Designing an antibody Fv against a sigma-70-like protein

Our target is a sigma-70-like protein from Micromonosporaceae, possibly just one domain of it. The site is a mostly helical surface where charged and hydrophobic side chains mix.

The target sequence is: MLTRHAGPSTVGETQRPPMEIMLRSLPAEHREVIVATYFRGRTTREAAQVLGLAPATVNALLYQAMRGLNRMVATYRRPV

We start from this antibody Fv: VH: QVQLQESGPGLVAPSQSLSITCTVSGFELDEARLNWVRQPPGKGLEWLGMINILGDESYNSALKSRLSISKDNSKSQVFLKMNSLHTDDTARYYCARQQLQRLAYWGQGTTVTVSS VL: DIVLTQSPASLSASVGETVTITCRASGNIGNYLAWYQQKQGKSPQLLVYYASKLADGVPSRFSGSGSGTQYSLKINSLQPDDFGSYYCQHSNSSRITFGGGTKLEIK

The two are predicted to dock like this:
Amino acid sequence: MLTRHAGPSTVGETQRPPMEIMLRSLPAEHREVIVATYFRGRTTREAAQVLGLAPATVNALLYQAMRGLNRMVATYRRPV
Amino acid sequence: QVQLQESGPGLVAPSQSLSITCTVSGFELDEARLNWVRQPPGKGLEWLGMINILGDESYNSALKSRLSISKDNSKSQVFLKMNSLHTDDTARYYCARQQLQRLAYWGQGTTVTVSS
Amino acid sequence: DIVLTQSPASLSASVGETVTITCRASGNIGNYLAWYQQKQGKSPQLLVYYASKLADGVPSRFSGSGSGTQYSLKINSLQPDDFGSYYCQHSNSSRITFGGGTKLEIK
Repeated sequence: MLTRHAGPSTVGETQRPPMEIMLRSLPAEHREVIVATYFRGRTTREAAQVLGLAPATVNALLYQAMRGLNRMVATYRRPV
Repeated sequence: QVQLQESGPGLVAPSQSLSITCTVSGFELDEARLNWVRQPPGKGLEWLGMINILGDESYNSALKSRLSISKDNSKSQVFLKMNSLHTDDTARYYCARQQLQRLAYWGQGTTVTVSS
Repeated sequence: DIVLTQSPASLSASVGETVTITCRASGNIGNYLAWYQQKQGKSPQLLVYYASKLADGVPSRFSGSGSGTQYSLKINSLQPDDFGSYYCQHSNSSRITFGGGTKLEIK
């Protein structure tokens, strides 16, 4: 069971897509860094060790992953 | 320490099914993609399929109708099943842990011979 | 699906020589290419990933290069332990493809 993280702070009327759907929509490497850090409660250094990556690479992937998640939340709320 | 070990039947008759288990340690299955790769005697490597951290599967399109991959996170095991075996399915079968776009850790493999 | 074509299929060389193995992709793979070494009777081992990055513990006499559809693995000053088979590999988010392999034999 994955722990959900709050999206960007928005004054909103609508909900985000379910977290599982959002995770499935990410590139695999973005999904893996999100799980290893936010869902497992690891620091960047610890996640880097688990994933076999440099800490800077983890930070870059997390940044890209968060941008992707923010776009999904923003798009889901858009009026038709 | 990351380790992977395959266990399979050794000898299987044609038309039967193959089941192989990959037992892992040193990492959690809900944090890594696991891949199955085979190598017929004297030939190259052939990717069979993968199961990701969410349990979604992807398969070699030529073999998809005969393959099934599943896992049990609590047992640290990944399973490969292949139906309707032919002698051309004789190979060494590997499981491998994926990190980004590379297979960084491999098991030692298990040989399966398909013969009457 | 991407097809990877390795050349040569086999190669004979002496200890101390420098050799180059190539891998051609059927479409642009954006440097998502890895190289593996497989010694007789052993599992493959990662040498290079992202076209040019050496895996941990791999000697610097191995180097990868290339971009787009054309990639190479160069082995400087061959050692006896370098003889075996070499495979290139591409991966996207869900699928993996291997090249046909190159067997490197002692001359």

Binder residues carry H: for the heavy chain or L: for the light, target residues have no prefix, and numbering runs sequentially along each chain. Every structure and binding effect here is computed, not measured.

We begin with proline in place of H:Leu54, which lies against Leu23, Arg24 and Arg31, and phenylalanine in place of H:Leu100, which touches Glu29 and Leu53. Judged against the starting design, the pair confers greatly diminished predicted binding. No reliable pose emerges. Proline may distort its loop, or the ring may fit poorly.

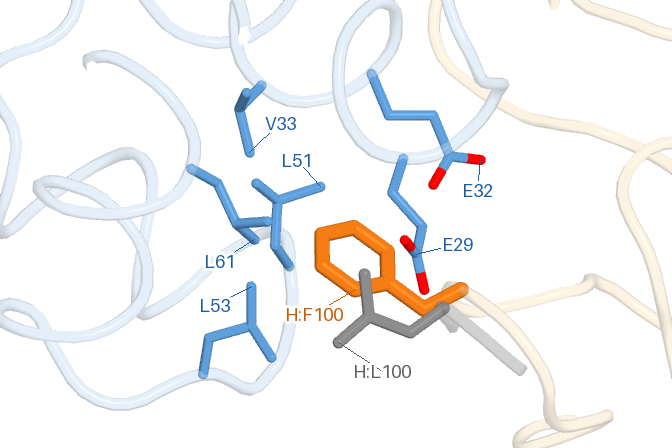
Phenylalanine in place of H:Leu100 near Glu29, Leu51 and Leu53, with the old side chain gray, the new one orange and target residues blue. The close-ups each come from a single predicted structure, whose polar contacts are dashed; the text goes by what most predictions agree on, which may be fewer bonds.

Next comes aspartate in place of H:Glu28, which grazes Arg40, with methionine in place of H:Leu100, beside Glu29 and Leu53. Introduced into the binder, these improve the predicted affinity, and we carry both forward. H:Asp28 forms a salt bridge with Arg40, while the flexible methionine keeps leucine's contacts. The shorter acid may position its charge better, though either replacement could be responsible.

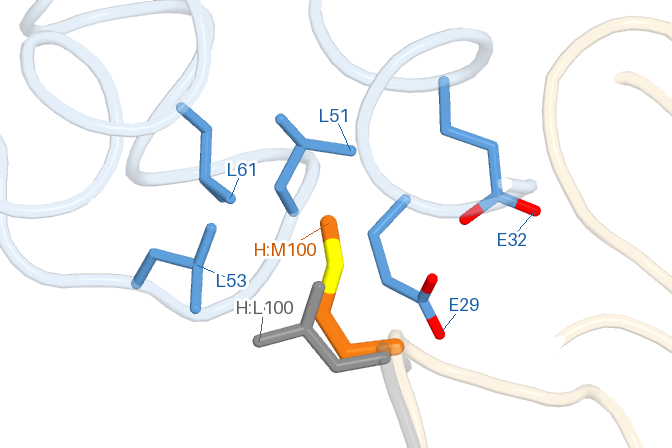
Methionine in place of H:Leu100, near Glu29, Leu51 and Leu53.

Now we put tyrosine in place of both H:Gln99, which hydrogen-bonds to the Leu51 backbone, and L:Ser93, which brushes Pro27, Ala28 and Glu29. In this variant, predicted recognition is far poorer than in the running best. The complex has no dependable pose, perhaps because one or both rings lack room.

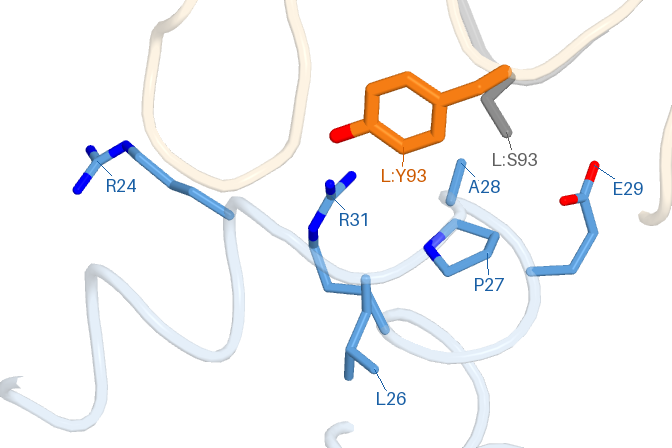
Tyrosine in place of L:Ser93, overlaid on the earlier pose near Pro27, Ala28 and Glu29.

Take lysine in place of H:Arg33, which touches Ala28 and pairs with Glu29 and Glu32, and arginine in place of H:Asp56, the salt-bridge partner of Arg24. Here is the call: predicted binding is sharply down. Lysine keeps only Glu32, and the new arginine reaches Glu20 but sits near the like charge of Arg24. That repulsion may help explain why the pose shifts and H:Asp28 loses Arg40.

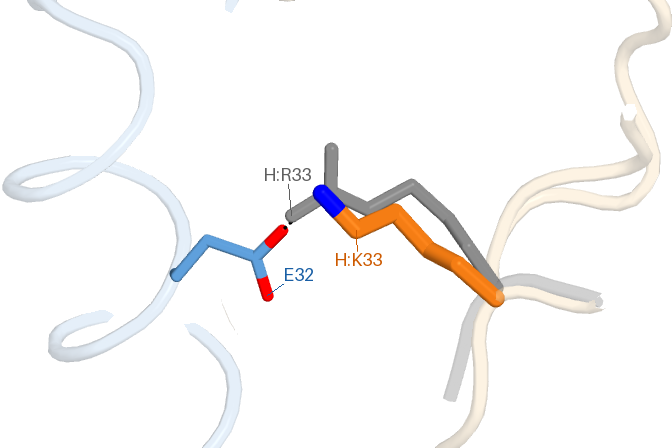
Lysine in place of H:Arg33 beside Glu32, with the old binder overlaid on the new pose.

We try asparagine in place of H:Ile53, which rests on Arg31, Glu32 and Val35, and phenylalanine in place of H:Leu54, against Leu23, Arg24 and Arg31. As a result, predicted affinity decreases steeply, and the binder finds no convincing position. This patch of CDR-H2 may need aliphatic side chains to cover valine and the nonpolar stems of the charged residues.

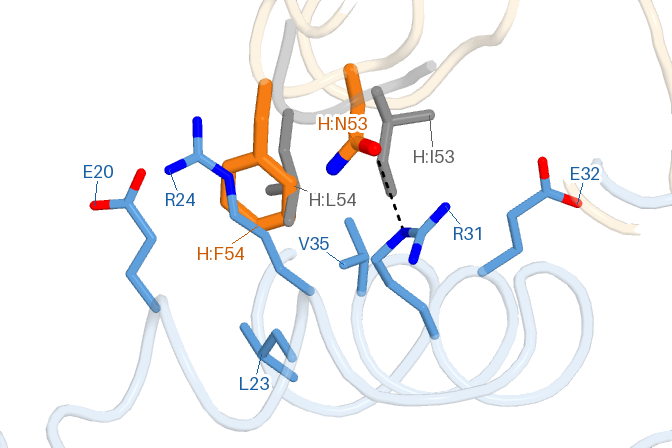
Asparagine in place of H:Ile53 and phenylalanine in place of H:Leu54, near Leu23, Arg24, Arg31 and Val35.

This step puts phenylalanine in place of H:Met100, against Glu29 and Leu53, and threonine in place of L:Asn92, which has no lasting contact. Judged against the running best, the pair confers much weaker predicted binding. The binder docks differently, with the ring on Ala48 and Gln49 and threonine grazing Leu53. Both variants with phenylalanine here fare badly, suggesting an awkward fit, although each has another replacement.

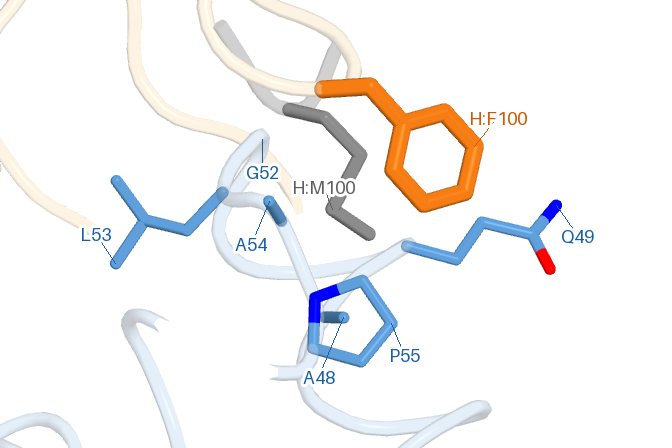
Phenylalanine in place of H:Met100 near Ala48, Gln49 and Gly52, with the old binder overlaid on the new pose.

Consider tyrosine in place of H:Asn52, just within reach of Arg31, and isoleucine in place of L:Ser93, at the edge of Pro27, Ala28 and Glu29. Together they give a predicted affinity that is severely compromised. No trustworthy pose results. Light contact need not mean spare room, and either larger side chain could crowd the target.

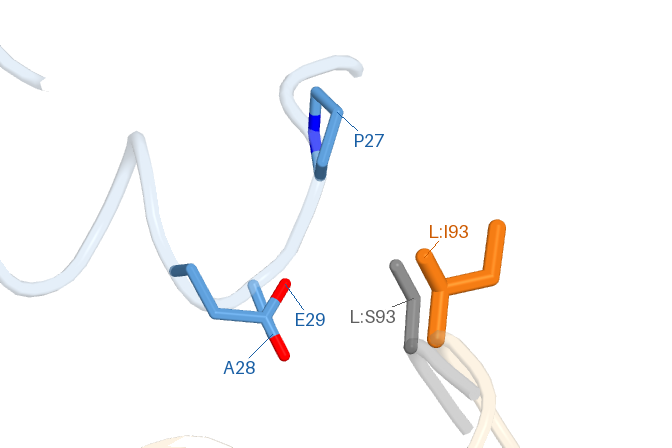
Isoleucine in place of L:Ser93, overlaid on the earlier pose near Pro27, Ala28 and Glu29.

Then comes proline in place of H:Ile53, on Arg31, Glu32 and Val35, with serine in place of H:Arg102, which hydrogen-bonds to the Gly52 backbone. In this variant, modelled recognition is much poorer than in the running best. The binding pose changes, proline lands on Leu51, and serine makes no stable contact. Probably the loss of one or both anchors is to blame.

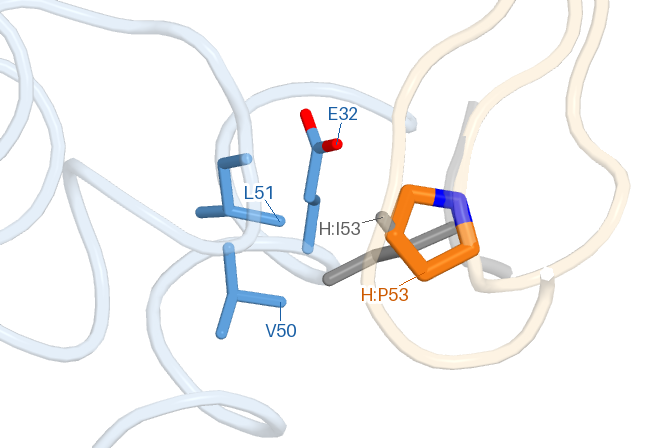
Proline in place of H:Ile53 near Glu32, Val50 and Leu51, with the old binder overlaid on the new pose.

In CDR-H1, we put tryptophan in place of H:Glu31, which pairs with Arg40 and Arg42, and valine in place of H:Arg33, partner to Glu29 and Glu32. The call is that predicted binding is far down. No pose can be trusted, plausibly because neither hydrophobic side chain can supply the missing charge.

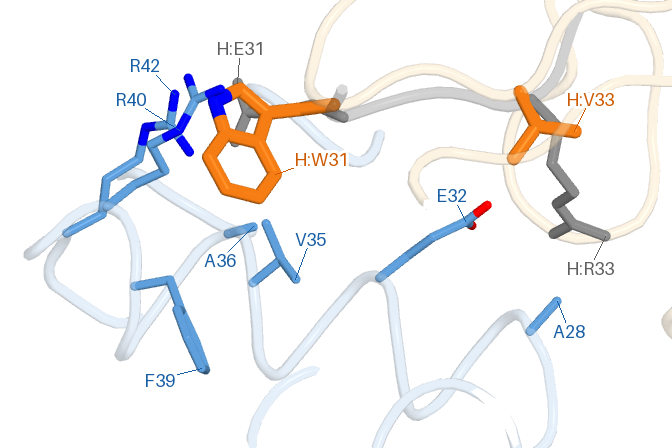
Tryptophan in place of H:Glu31 and valine in place of H:Arg33, overlaid on the earlier pose near Glu32, Arg40 and Arg42.

Now take glutamine in place of H:Glu31, facing those same arginines, and tryptophan in place of H:Ile53, against Arg31, Glu32 and Val35. As a result, computed affinity decreases greatly, and the docking is uncertain. Glutamine keeps the shape but drops the charge, while tryptophan adds considerable bulk, and either could account for it.

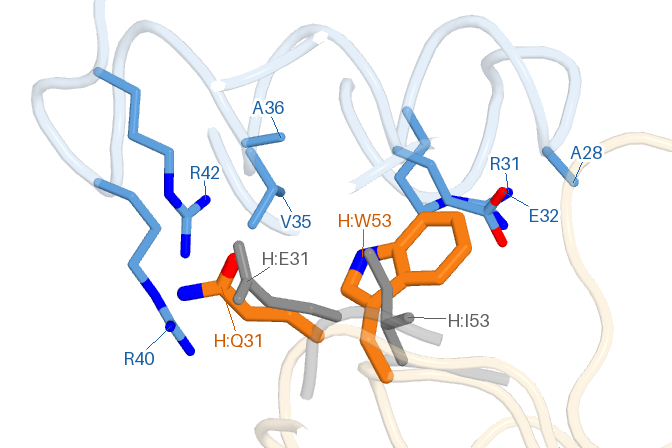
Glutamine in place of H:Glu31 and tryptophan in place of H:Ile53, overlaid on the earlier pose near Arg31, Val35, Arg40 and Arg42.

We turn to phenylalanine in place of H:Ala32 and lysine in place of L:Tyr32, where neither old residue consistently touches the target. Judged against the running best, the pair confers improved predicted binding, and both stay. The ring settles on Val50 and lysine pairs with Glu29. H:Arg33 gives up Glu29, H:Ile53 leaves Glu32, and H:Gln99 takes over from H:Arg97 at the Val50 backbone. Added hydrophobic cover, the new charge pair, or both may explain the gain.

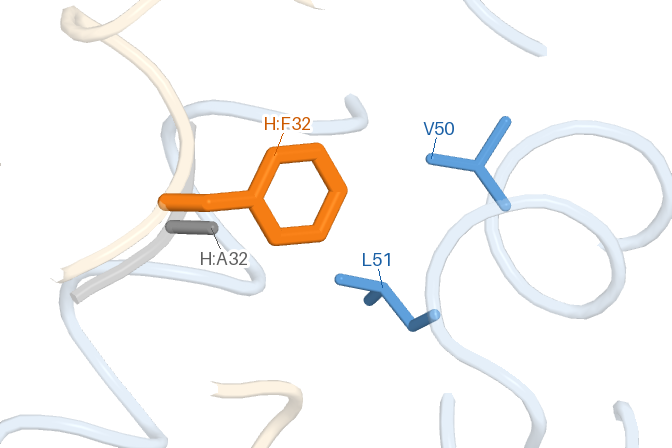
Phenylalanine in place of H:Ala32, near Val50 and Leu51.

Next is glutamate in place of H:Asp30, which here only skims Val35 and Arg40, with leucine in place of H:Ile53, on Arg31 and Val35. Introduced into the binder, these leave the predicted affinity roughly conserved, so the running best stands. Both keep their contacts, presumably because each preserves the original chemistry.

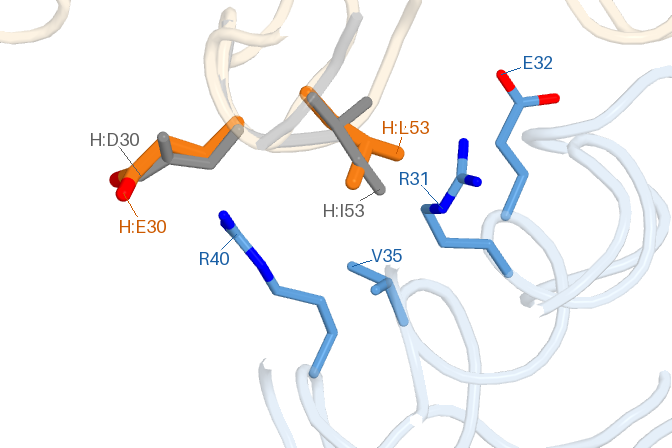
Glutamate in place of H:Asp30 and leucine in place of H:Ile53, near Arg31, Val35 and Arg40.

In CDR-L3, we try aspartate in place of L:Ser94 and valine in place of L:Ile96, both without regular target contact. In this variant, predicted recognition is improved over the running best, and we keep both. Neither new residue reliably touches the target, so the contacts leave this gain unexplained.

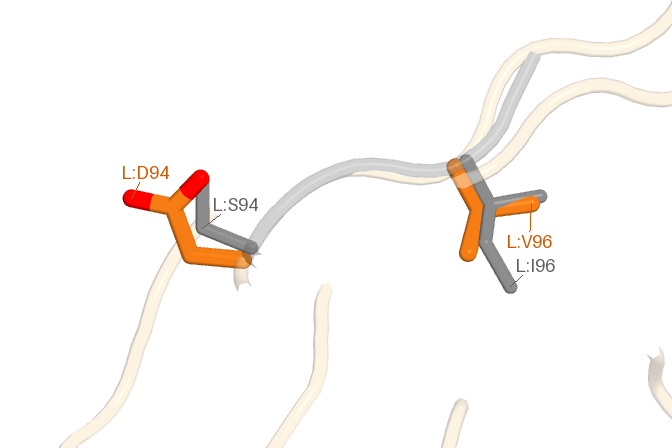
Aspartate in place of L:Ser94 and valine in place of L:Ile96, with no target residue close enough to draw.

Take threonine in place of L:Lys32, which now only brushes Glu29, and asparagine in place of L:Ser93, which hydrogen-bonds to the Ala28 backbone. Here is the call: predicted binding is essentially flat, and the running best remains. Threonine loses contact and H:Arg33 lifts off Ala28, while asparagine keeps the hydrogen bond and adds Pro27. A small polar residue seems to suit L:93, and the lysine may be dispensable.

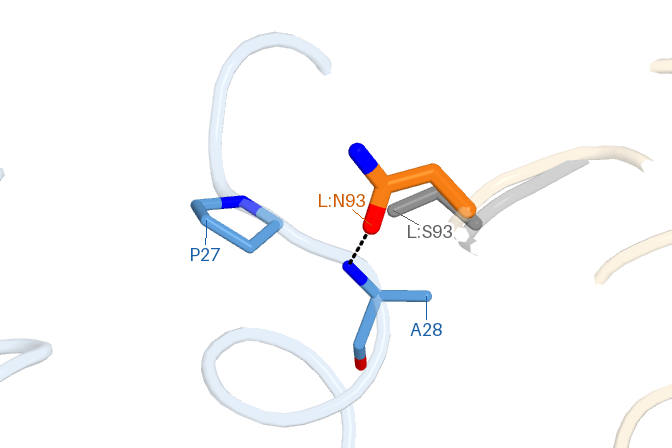
Asparagine in place of L:Ser93, near Pro27 and Ala28.

We put tyrosine in place of H:Asp30, now paired with Arg40, and leucine in place of H:Arg33, which touches Ala28 and pairs with Glu32. As a result, predicted affinity decreases sharply. Tyrosine merely grazes Val35, leucine has no firm contact, and L:Ser93 loses its hydrogen bond. New contacts from H:Glu31 to Val35 and H:Met100 to Glu32 apparently cannot make up for the lost salt bridges.

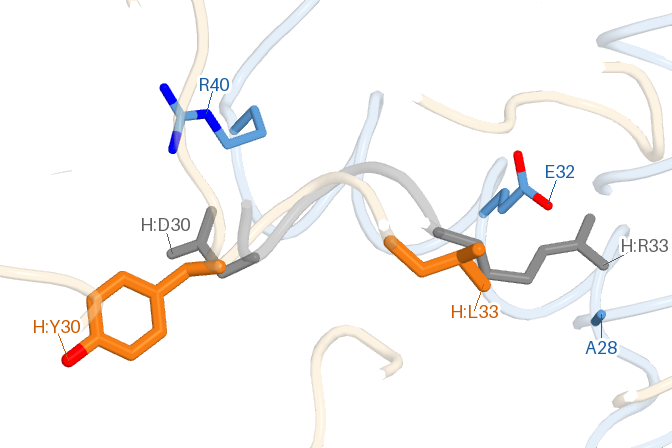
Tyrosine in place of H:Asp30 and leucine in place of H:Arg33, near Ala28, Glu32 and Arg40.

The best design overall carries H:Asp28, H:Phe32, H:Met100, L:Lys32, L:Asp94 and L:Val96. It is predicted to bind far better than the start, with a confidently modelled interface.

Its sequence is: VH: QVQLQESGPGLVAPSQSLSITCTVSGFDLDEFRLNWVRQPPGKGLEWLGMINILGDESYNSALKSRLSISKDNSKSQVFLKMNSLHTDDTARYYCARQQMQRLAYWGQGTTVTVSS VL: DIVLTQSPASLSASVGETVTITCRASGNIGNKLAWYQQKQGKSPQLLVYYASKLADGVPSRFSGSGSGTQYSLKINSLQPDDFGSYYCQHSNSDRVTFGGGTKLEIK

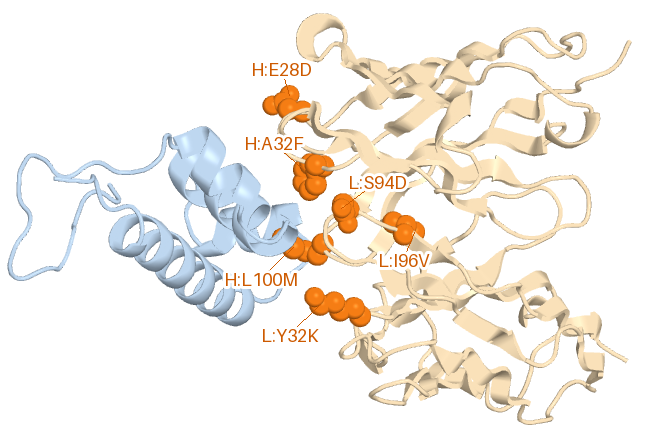
The final complex, with the target pale blue, the binder pale orange and side chains that differ from the start as orange spheres.

So what does this target want? The predictions favor matched charges, mostly from the heavy chain: acids at H:28, H:30 and H:31 facing Arg40, with H:31 also reaching Arg42, aspartate at H:56 for Arg24, and arginine at H:33 for Glu32. For packing, they favor isoleucine or leucine at H:53 on Arg31 and Val35, leucine at H:54 on Arg24 and Arg31, phenylalanine at H:32 on Val50, and methionine at H:100 against Glu29, Leu51 and Leu53. Polar residues complete the modelled interface: H:Gln99 and H:Arg102 bond to the backbone from Val50 to Gly52, H:Gln101 to Glu29, and serine or asparagine at L:93 to the Ala28 backbone.

The predictions argue against removing or reversing those charges, proline or aromatics at H:53 and H:54, asparagine at H:53, rings at H:99 and H:100, and bulky hydrophobic residues at L:93. Since every step pairs replacements, these preferences are inferences about any single position.